# A helical minibinder against 3-dehydroquinate dehydratase

Our target is 3-dehydroquinate dehydratase, with this sequence: MQRRKSTSGKTNHAQESASKASTEALAPRLLVLHGPNLNLLGTREPQIYGSTTLADINLALARRAEAAGVELVSFQSNHEGALIERIHAARAEGVAYIIINPAAYTHTSVALRDALAGVGIPFIEVHLSNVHAREPFRQHSYFSDLAVGVICGLGAEGYSLALEYLLARVASDTA

We start from a minibinder of 63 residues: MTLEEYMEEGLEAARNKDYERLDELFEAMVEAMEEEAGSEEERDEQQEKFAEFMDELDAILYQ

A model of the two together, with the target as the first chain:
Amino acid sequence: MQRRKSTSGKTNHAQESASKASTEALAPRLLVLHGPNLNLLGTREPQIYGSTTLADINLALARRAEAAGVELVSFQSNHEGALIERIHAARAEGVAYIIINPAAYTHTSVALRDALAGVGIPFIEVHLSNVHAREPFRQHSYFSDLAVGVICGLGAEGYSLALEYLLARVASDTA
Amino acid sequence: MTLEEYMEEGLEAARNKDYERLDELFEAMVEAMEEEAGSEEERDEQQEKFAEFMDELDAILYQ
């Protein structure tokens, strides 16, 4: 019995977005990474993840970054390799800080962890739910010991809080 | 058991609210992912299947 198996699908990268910063050459740059299946936010399990869509999150972050004069790019993929390659590109682009929600890869991806460690870009780990109040296996993260900090359990606001922290640091770095 | 078999048992454990079994199966799944993948392509496929499993698990546990 032979069934053709097509597993080479890749997430459409048209979801990458950027804020409109006013100073092109010298504006600090932030990257927001969203792991697998976060593109489905707002359609499933609202009691855990709320009703906010990924587009809502990305728009709010982009507007806030634009108001601060900071470039922000967001990127989502279901594919580990695509996330890794995006992290590698971030170094060449001069990204100063990353916000990452690794989603399911939190618990399994040494490769994604190693990519973040290898580029040396400081990052904040975000989770929509409080992973410490759920099943015990969700408490283990390949990212938390490398992250600048971890925000969990605050829903979509966790992203906004991470951004506020990073905006303050970017301002301090230029002072 | 294979990764796929562990995931099937994990979904059944979730339906039965057998959280202790689910935790045991999660550890077995991680070990199976490390043992079964021979190539980067196979590793990528396993990671994507695991992500799908986690979504399905949430649908069962938090419906």

Every structure and effect on binding here comes from computational prediction, and none has been measured.

The binder meets the target with its second and third helices. From helix 2, Leu22 and Phe26 lean against the target's Phe137. Helix 3 runs from the target's Glu80, past Ala104 and Thr108, to Arg134 and Arg138. We build each variant on the best design so far, which we call the working design.

## The two contact helices

We begin with three changes in helix 3: arginine 43 to tyrosine, glutamine 47 to glutamate and aspartate 55 to glutamate. On the target, Arg43 grazes Glu80, Gln47 lies against Glu80 and Tyr105 while hydrogen bonding to Thr108, and Asp55 hydrogen bonds to Asn37.

The prediction is that this variant will lose affinity, so we keep the starting design. It cannot be placed reliably on the target. Removing a positive charge and adding a negative one near the target's Glu80 may be unfavorable, but we cannot separate the three changes.

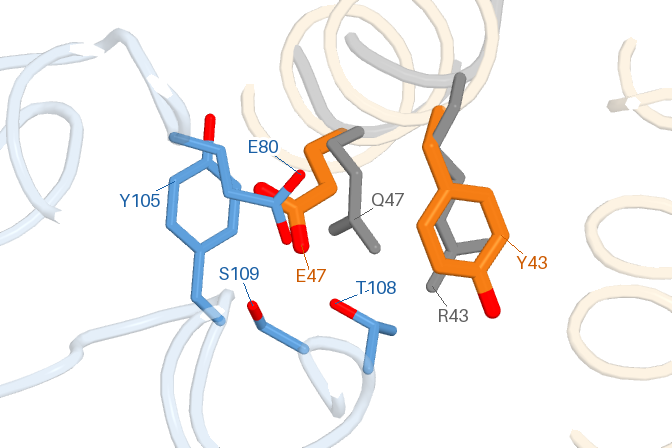
Glutamine 47 to glutamate and arginine 43 to tyrosine, laid onto the earlier pose near the target's Glu80, Tyr105 and Thr108, with old side chains gray, new ones orange and target residues blue. Only one of the repeated predictions is pictured each time, with dashes for its possible hydrogen bonds; a bond that most other predictions lack is treated as absent in the text.

Over in helix 2, we change aspartate 23 to glutamate. The aspartate rests against the target's Pro136.

With glutamate in place, the binder is predicted to outbind the working design, and we carry it forward. Glu23 keeps Pro136, adds contact with the target's Phe137 and hydrogen bonds to its backbone, although the binder's Met54 loses touch with that ring. The charge is the same, so the extra methylene probably supplies useful reach.

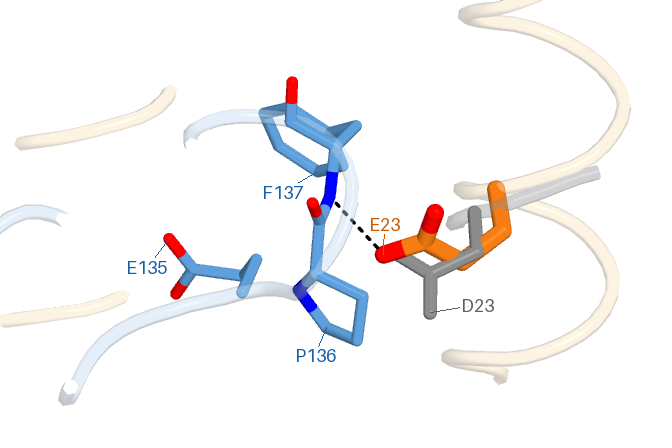
Aspartate 23 to glutamate, beside the target's Glu135, Pro136 and Phe137.

## The middle of helix 3

Now take phenylalanine 50 to leucine. The ring sits against the target's Ala104 and Thr108.

Relative to the working design, leucine leaves the predicted association about the same, and phenylalanine stays. Leu50 reaches only Thr108. Other contacts shift both ways: the binder's Met54 regains the target's Phe137, while its Met33 loses Thr108. A smaller hydrophobic residue seems tolerable here, perhaps because its neighbors adjust.

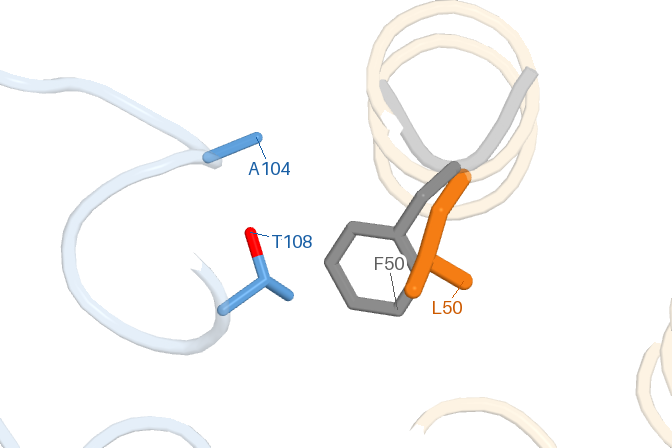
Phenylalanine 50 to leucine, with the target's Ala104 and Thr108.

One turn along, we change methionine 54 to tryptophan. The methionine touches the target's Ala104.

Against the working design, this variant loses on predicted affinity, and we set it aside. Trp54 actually touches more of the target, adding His107, Phe137 and Arg138. But the binder's Glu34 loses a hydrogen bond to the target's Tyr142, and its Asp44 loses one to the backbone of the target's Gly81. The rigid indole may be nudging the helices out of position.

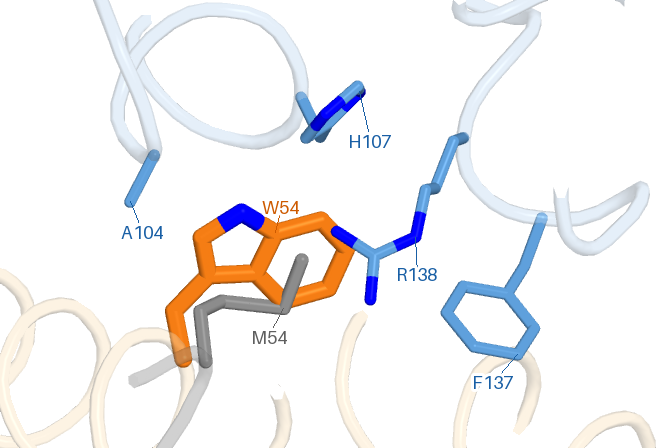
Methionine 54 to tryptophan, among the target's Ala104, His107, Phe137 and Arg138.

## Around the binder's C terminus

Next comes alanine 59 to arginine. The alanine only brushes the target's Glu45.

The predicted effect on binding is strongly negative, and we keep alanine. No dependable placement emerges for this variant. An arginine near a glutamate sounds attractive, but there may be too little room for it; without contacts to inspect, that remains a guess.

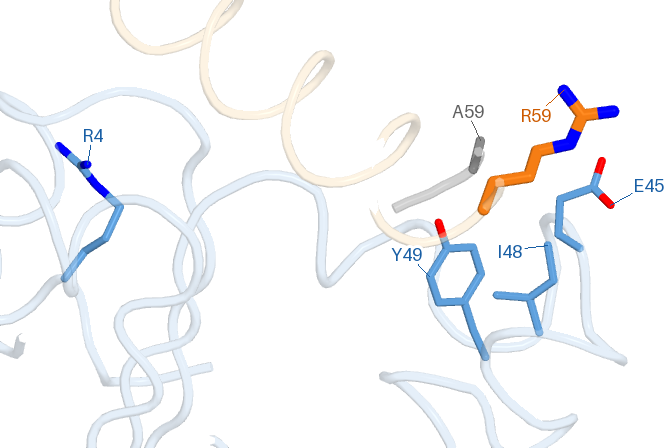
Alanine 59 to arginine, with the target's Glu45, Ile48 and Tyr49.

Near the tip, we change tyrosine 62 to aspartate. The tyrosine lies against the target's Ile48, Arg134 and Glu135, hydrogen bonds to Glu135, and makes a backbone hydrogen bond with the target's Gln47.

This variant is expected to gain affinity, and it becomes the working design. Asp62 forms a salt bridge with the target's Arg134 and a hydrogen bond with the target's Tyr49, which the binder's Asp58 gives up. Pairing with the arginine's charge seems to be worth more than covering it with a ring.

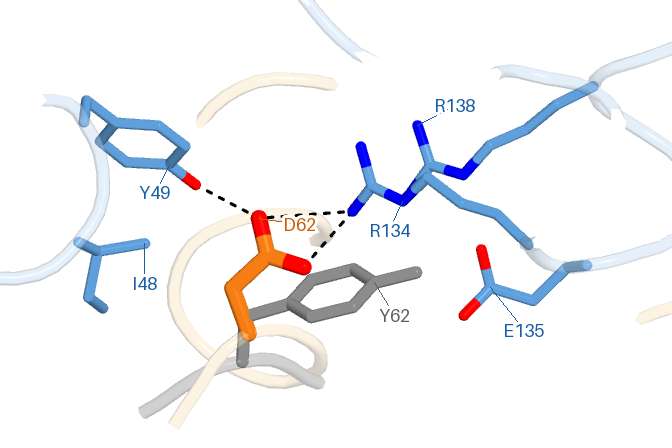
Tyrosine 62 to aspartate, near the target's Ile48, Tyr49, Arg134 and Glu135.

We then combine phenylalanine 26 to serine, glutamine 47 to phenylalanine and aspartate 62 to phenylalanine. Phe26 contacts the target's His107 and Phe137, Gln47 bonds to the target's Thr108, and Asp62 holds the salt bridge we just saw.

With these in place, the modelled binder appears to fall far short of the working design, and we drop them. Its position on the target is uncertain. Aromatic packing, hydrogen bonding and a charge pair are all removed together, so no single change can take the blame.

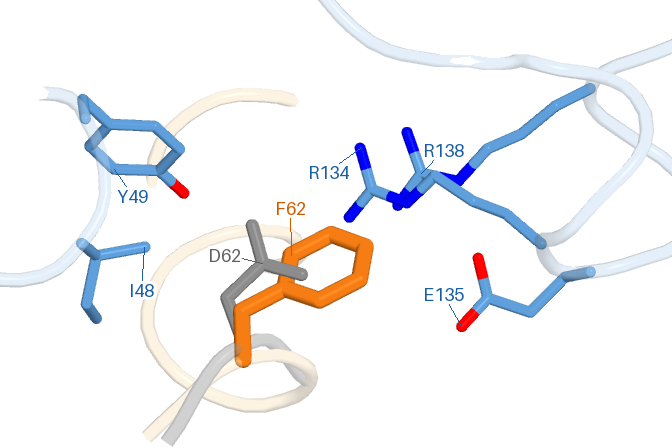
Aspartate 62 to phenylalanine, laid onto the earlier pose by the target's Ile48, Tyr49 and Arg134.

What about aspartate 62 to glutamate, on its own? The aspartate engages the target's Tyr49 and Arg134.

Relative to the working design, this weakens the predicted association, so aspartate stays. Glu62 loses both partners and simply rests on the target's Ile48, while the binder's Gln47 loses some packing against Thr108. The lengthening that helps at position 23 probably carries this carboxylate past its partners.

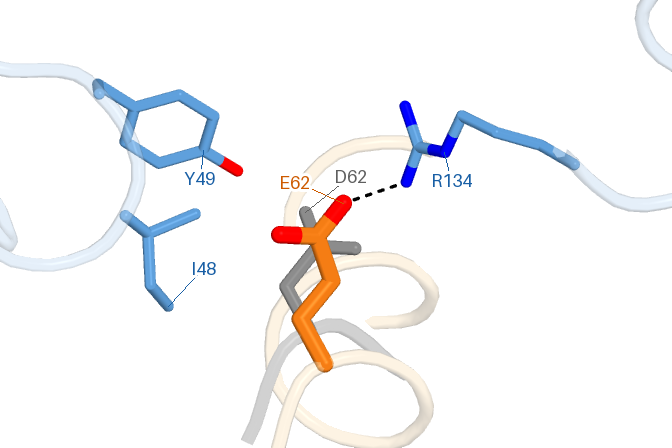
Aspartate 62 to glutamate, with the target's Ile48, Tyr49 and Arg134.

## Along the face of helix 3

Here we make glutamate 48 to alanine, methionine 54 to leucine and alanine 59 to histidine. On the target, Glu48 hydrogen bonds to His79, Met54 touches Ala104, and Ala59 skims Glu45 and Tyr49.

Against the working design, this variant loses heavily on predicted affinity and is discarded. Ala48 has no lasting contact, Leu54 keeps Ala104 and adds the target's Arg138, and His59 hardly meets the target. The binder's Gln47 also loses its bond to the backbone of Thr108. Weaker polar anchoring could contribute, but the changes are confounded.

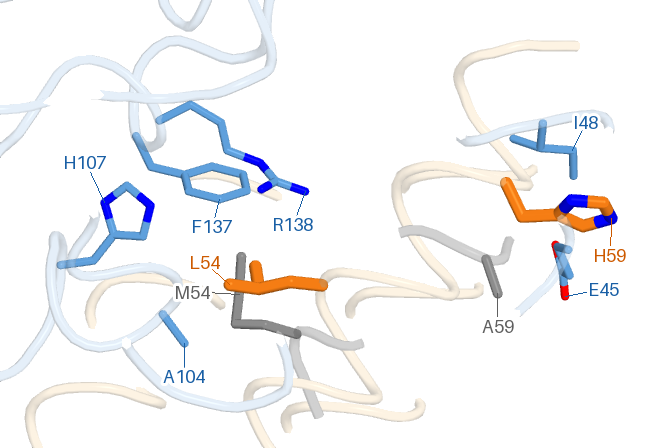
Methionine 54 to leucine and alanine 59 to histidine, near the target's Glu45, Ile48, Ala104 and Arg138.

Now consider alanine 51 to valine. The alanine sits against the target's Pro36, and a backbone hydrogen bond links it to the target's Asn37.

The computed effect on binding is positive, and valine joins the working design. Val51 keeps Pro36 and reaches the target's Tyr105, and the binder's Leu61 picks up the target's Phe137. The bond to Asn37 and some packing elsewhere are lost. The added methyl groups plausibly fill a small hydrophobic gap between the proline and tyrosine rings.

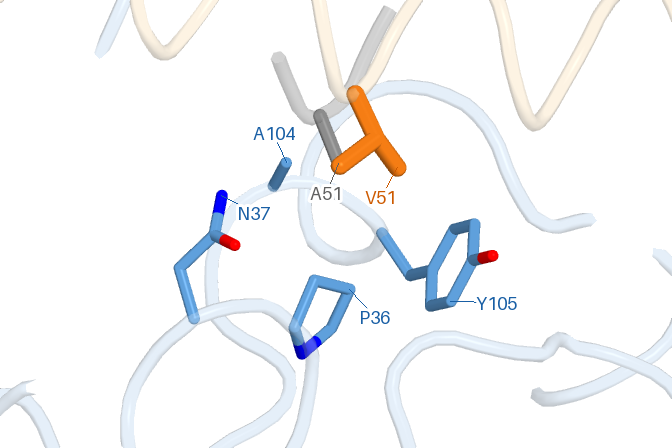
Alanine 51 to valine, with the target's Pro36, Asn37, Ala104 and Tyr105.

On this background, we return to methionine 54 to tryptophan. The methionine still touches only the target's Ala104.

The prediction is that this variant will lose a great deal of affinity, so methionine remains. Trp54 again adds the target's His107, Phe137 and Arg138, this time with no contacts lost elsewhere. Crowding is possible, but the contacts do not explain the drop.

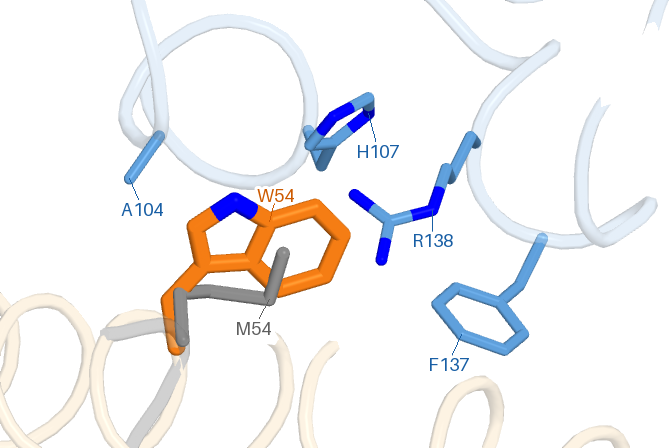
Methionine 54 to tryptophan, surrounded by the target's Ala104, His107, Phe137 and Arg138.

Next door, we change aspartate 55 to asparagine. In the working design, the aspartate now forms a salt bridge with the target's Arg44.

With asparagine in place, the binder is predicted to underperform the working design, and we keep aspartate. Asn55 hydrogen bonds to Arg44 and touches the target's Asn37. Since the two side chains are nearly the same shape, the missing charge is the likely cost.

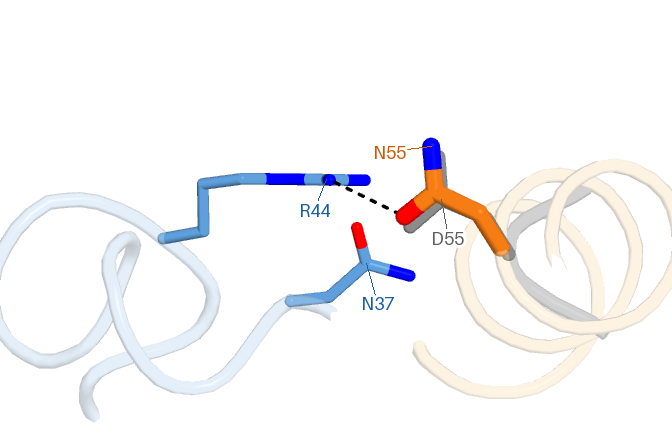
Aspartate 55 to asparagine, beside the target's Asn37 and Arg44.

## The rim and center of the interface

Back in helix 2, we try glutamate 34 to isoleucine. The glutamate lies against the target's Tyr142 and hydrogen bonds to it.

Relative to the working design, isoleucine greatly weakens the predicted association, and we leave it behind. Ile34 scarcely reaches Tyr142, and the binder's Gln47 loses its bond to the backbone of the target's Thr108. A shorter, nonpolar side chain cannot bond to the tyrosine hydroxyl, and losing that tether may loosen the neighboring helix too.

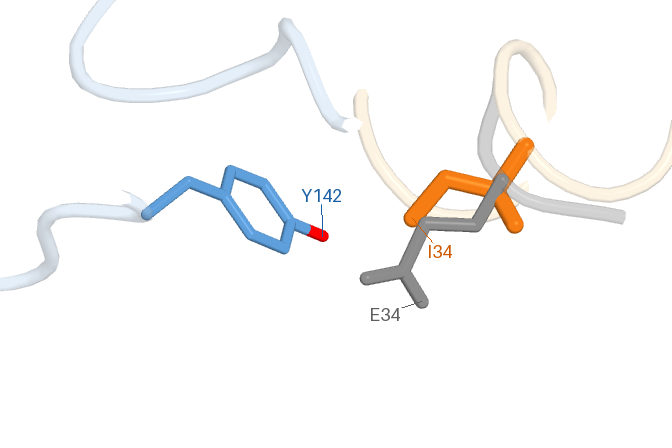
Glutamate 34 to isoleucine, with the target's Tyr142.

Now we group alanine 32 to phenylalanine, aspartate 44 to glutamate and glutamate 48 to glutamine. Ala32 has no persistent target contact, Asp44 sits near the like charge of the target's Glu80, and Glu48 by now only grazes the target's His79.

Against the working design, this variant wins on predicted affinity, and all three changes go forward. Phe32 stays clear of the target. Glu44 remains near Glu80 but hydrogen bonds to the backbone of the target's Gly81. Gln48 bonds to the target's Tyr105 and Asn78 backbone. Elsewhere, the binder's Gln47 regains packing against Thr108, while its Leu61 loses Phe137. The new bonds and reduced negative charge may explain the gain, though we cannot credit any one change.

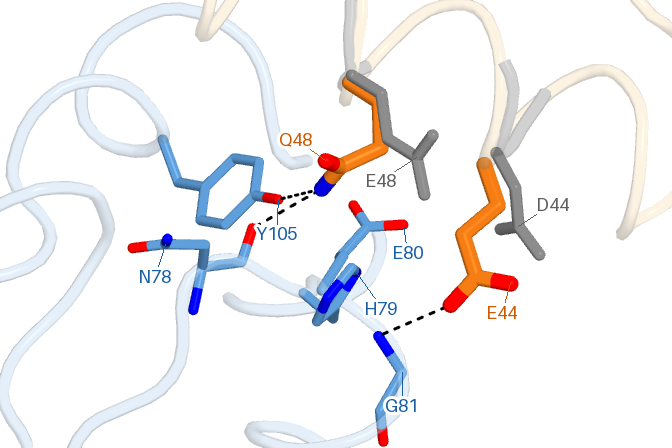
Glutamate 48 to glutamine and aspartate 44 to glutamate, near the target's Asn78, Glu80, Gly81 and Tyr105.

At the center, we change methionine 54 to valine. The methionine's partner is still the target's Ala104.

The modelled effect on binding is sharply negative, and methionine stays. Val54 touches Ala104, but the binder's Phe50 no longer does. With both a larger and a smaller residue faring poorly, this site may need methionine's slender, flexible shape.

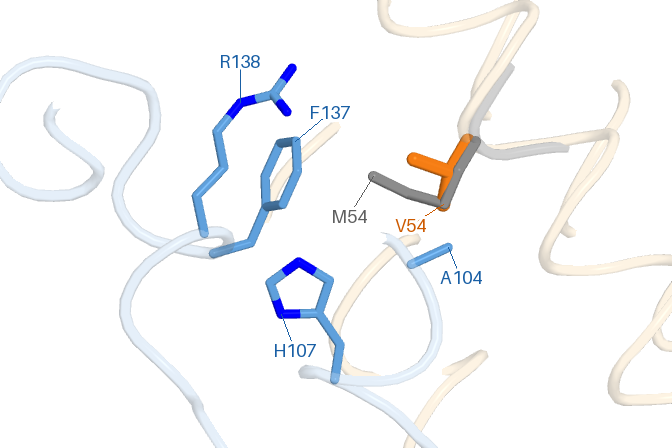
Methionine 54 to valine, with the target's Ala104, His107, Phe137 and Arg138.

We also combine leucine 22 to isoleucine, lysine 49 to methionine and methionine 54 to tryptophan. Leu22 contacts the target's Phe137, Lys49 has no regular partner on the target, and Met54 touches Ala104.

This variant is expected to lose affinity, so the working design stands. Ile22 keeps Phe137, Met49 makes no lasting contact, and Trp54 again spreads to the target's His107, Phe137 and Arg138. Its earlier results make tryptophan the natural suspect, although this variant does not isolate it.

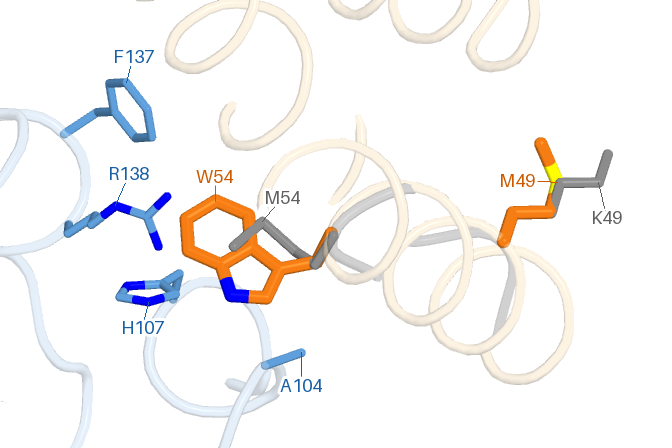
Methionine 54 to tryptophan and lysine 49 to methionine, shown with the target's Ala104, His107, Phe137 and Arg138.

## The whole interface

The best design overall has this sequence: MTLEEYMEEGLEAARNKDYERLEELFEAMVEFMEEEAGSEEEREEQQQKFVEFMDELDAILDQ

It carries Glu23, Phe32, Glu44, Gln48, Val51 and Asp62. Its interface is modelled with confidence, and it is predicted to bind far better than the starting design.

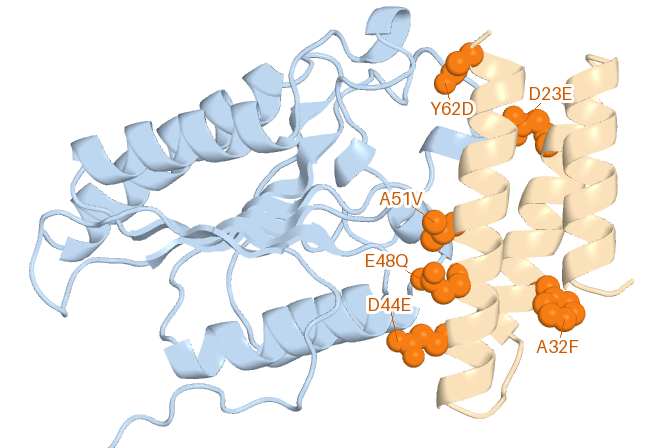
The final complex, with the target pale blue, the binder pale orange and side chains that differ from the start as orange spheres.

So what does this target want? The predictions favor a hydrophobic center of well-fitted side chains. The binder's Leu22, Phe26 and Leu57 gather around the target's Phe137. Valine at binder position 51 meets the target's Pro36 and Tyr105, methionine at 54 meets Ala104, and position 50 accepts phenylalanine or leucine.

Around that center, they favor polar groups with suitable reach. Glutamates at binder positions 23 and 34 bond to the target's Phe137 backbone and Tyr142. Gln47 bonds to the target's Thr108, and Glu44 and Gln48 to the region around its Glu80, though these three are never tested singly. Aspartates at binder positions 55, 58 and 62 pair with the target's Arg44, Arg138 and Arg134, respectively.

The predictions argue against tryptophan or valine at binder position 54, arginine at 59, isoleucine at 34, neutralizing Asp55 and lengthening Asp62. Here they reward matching length, shape and charge more consistently than simply touching more of the target.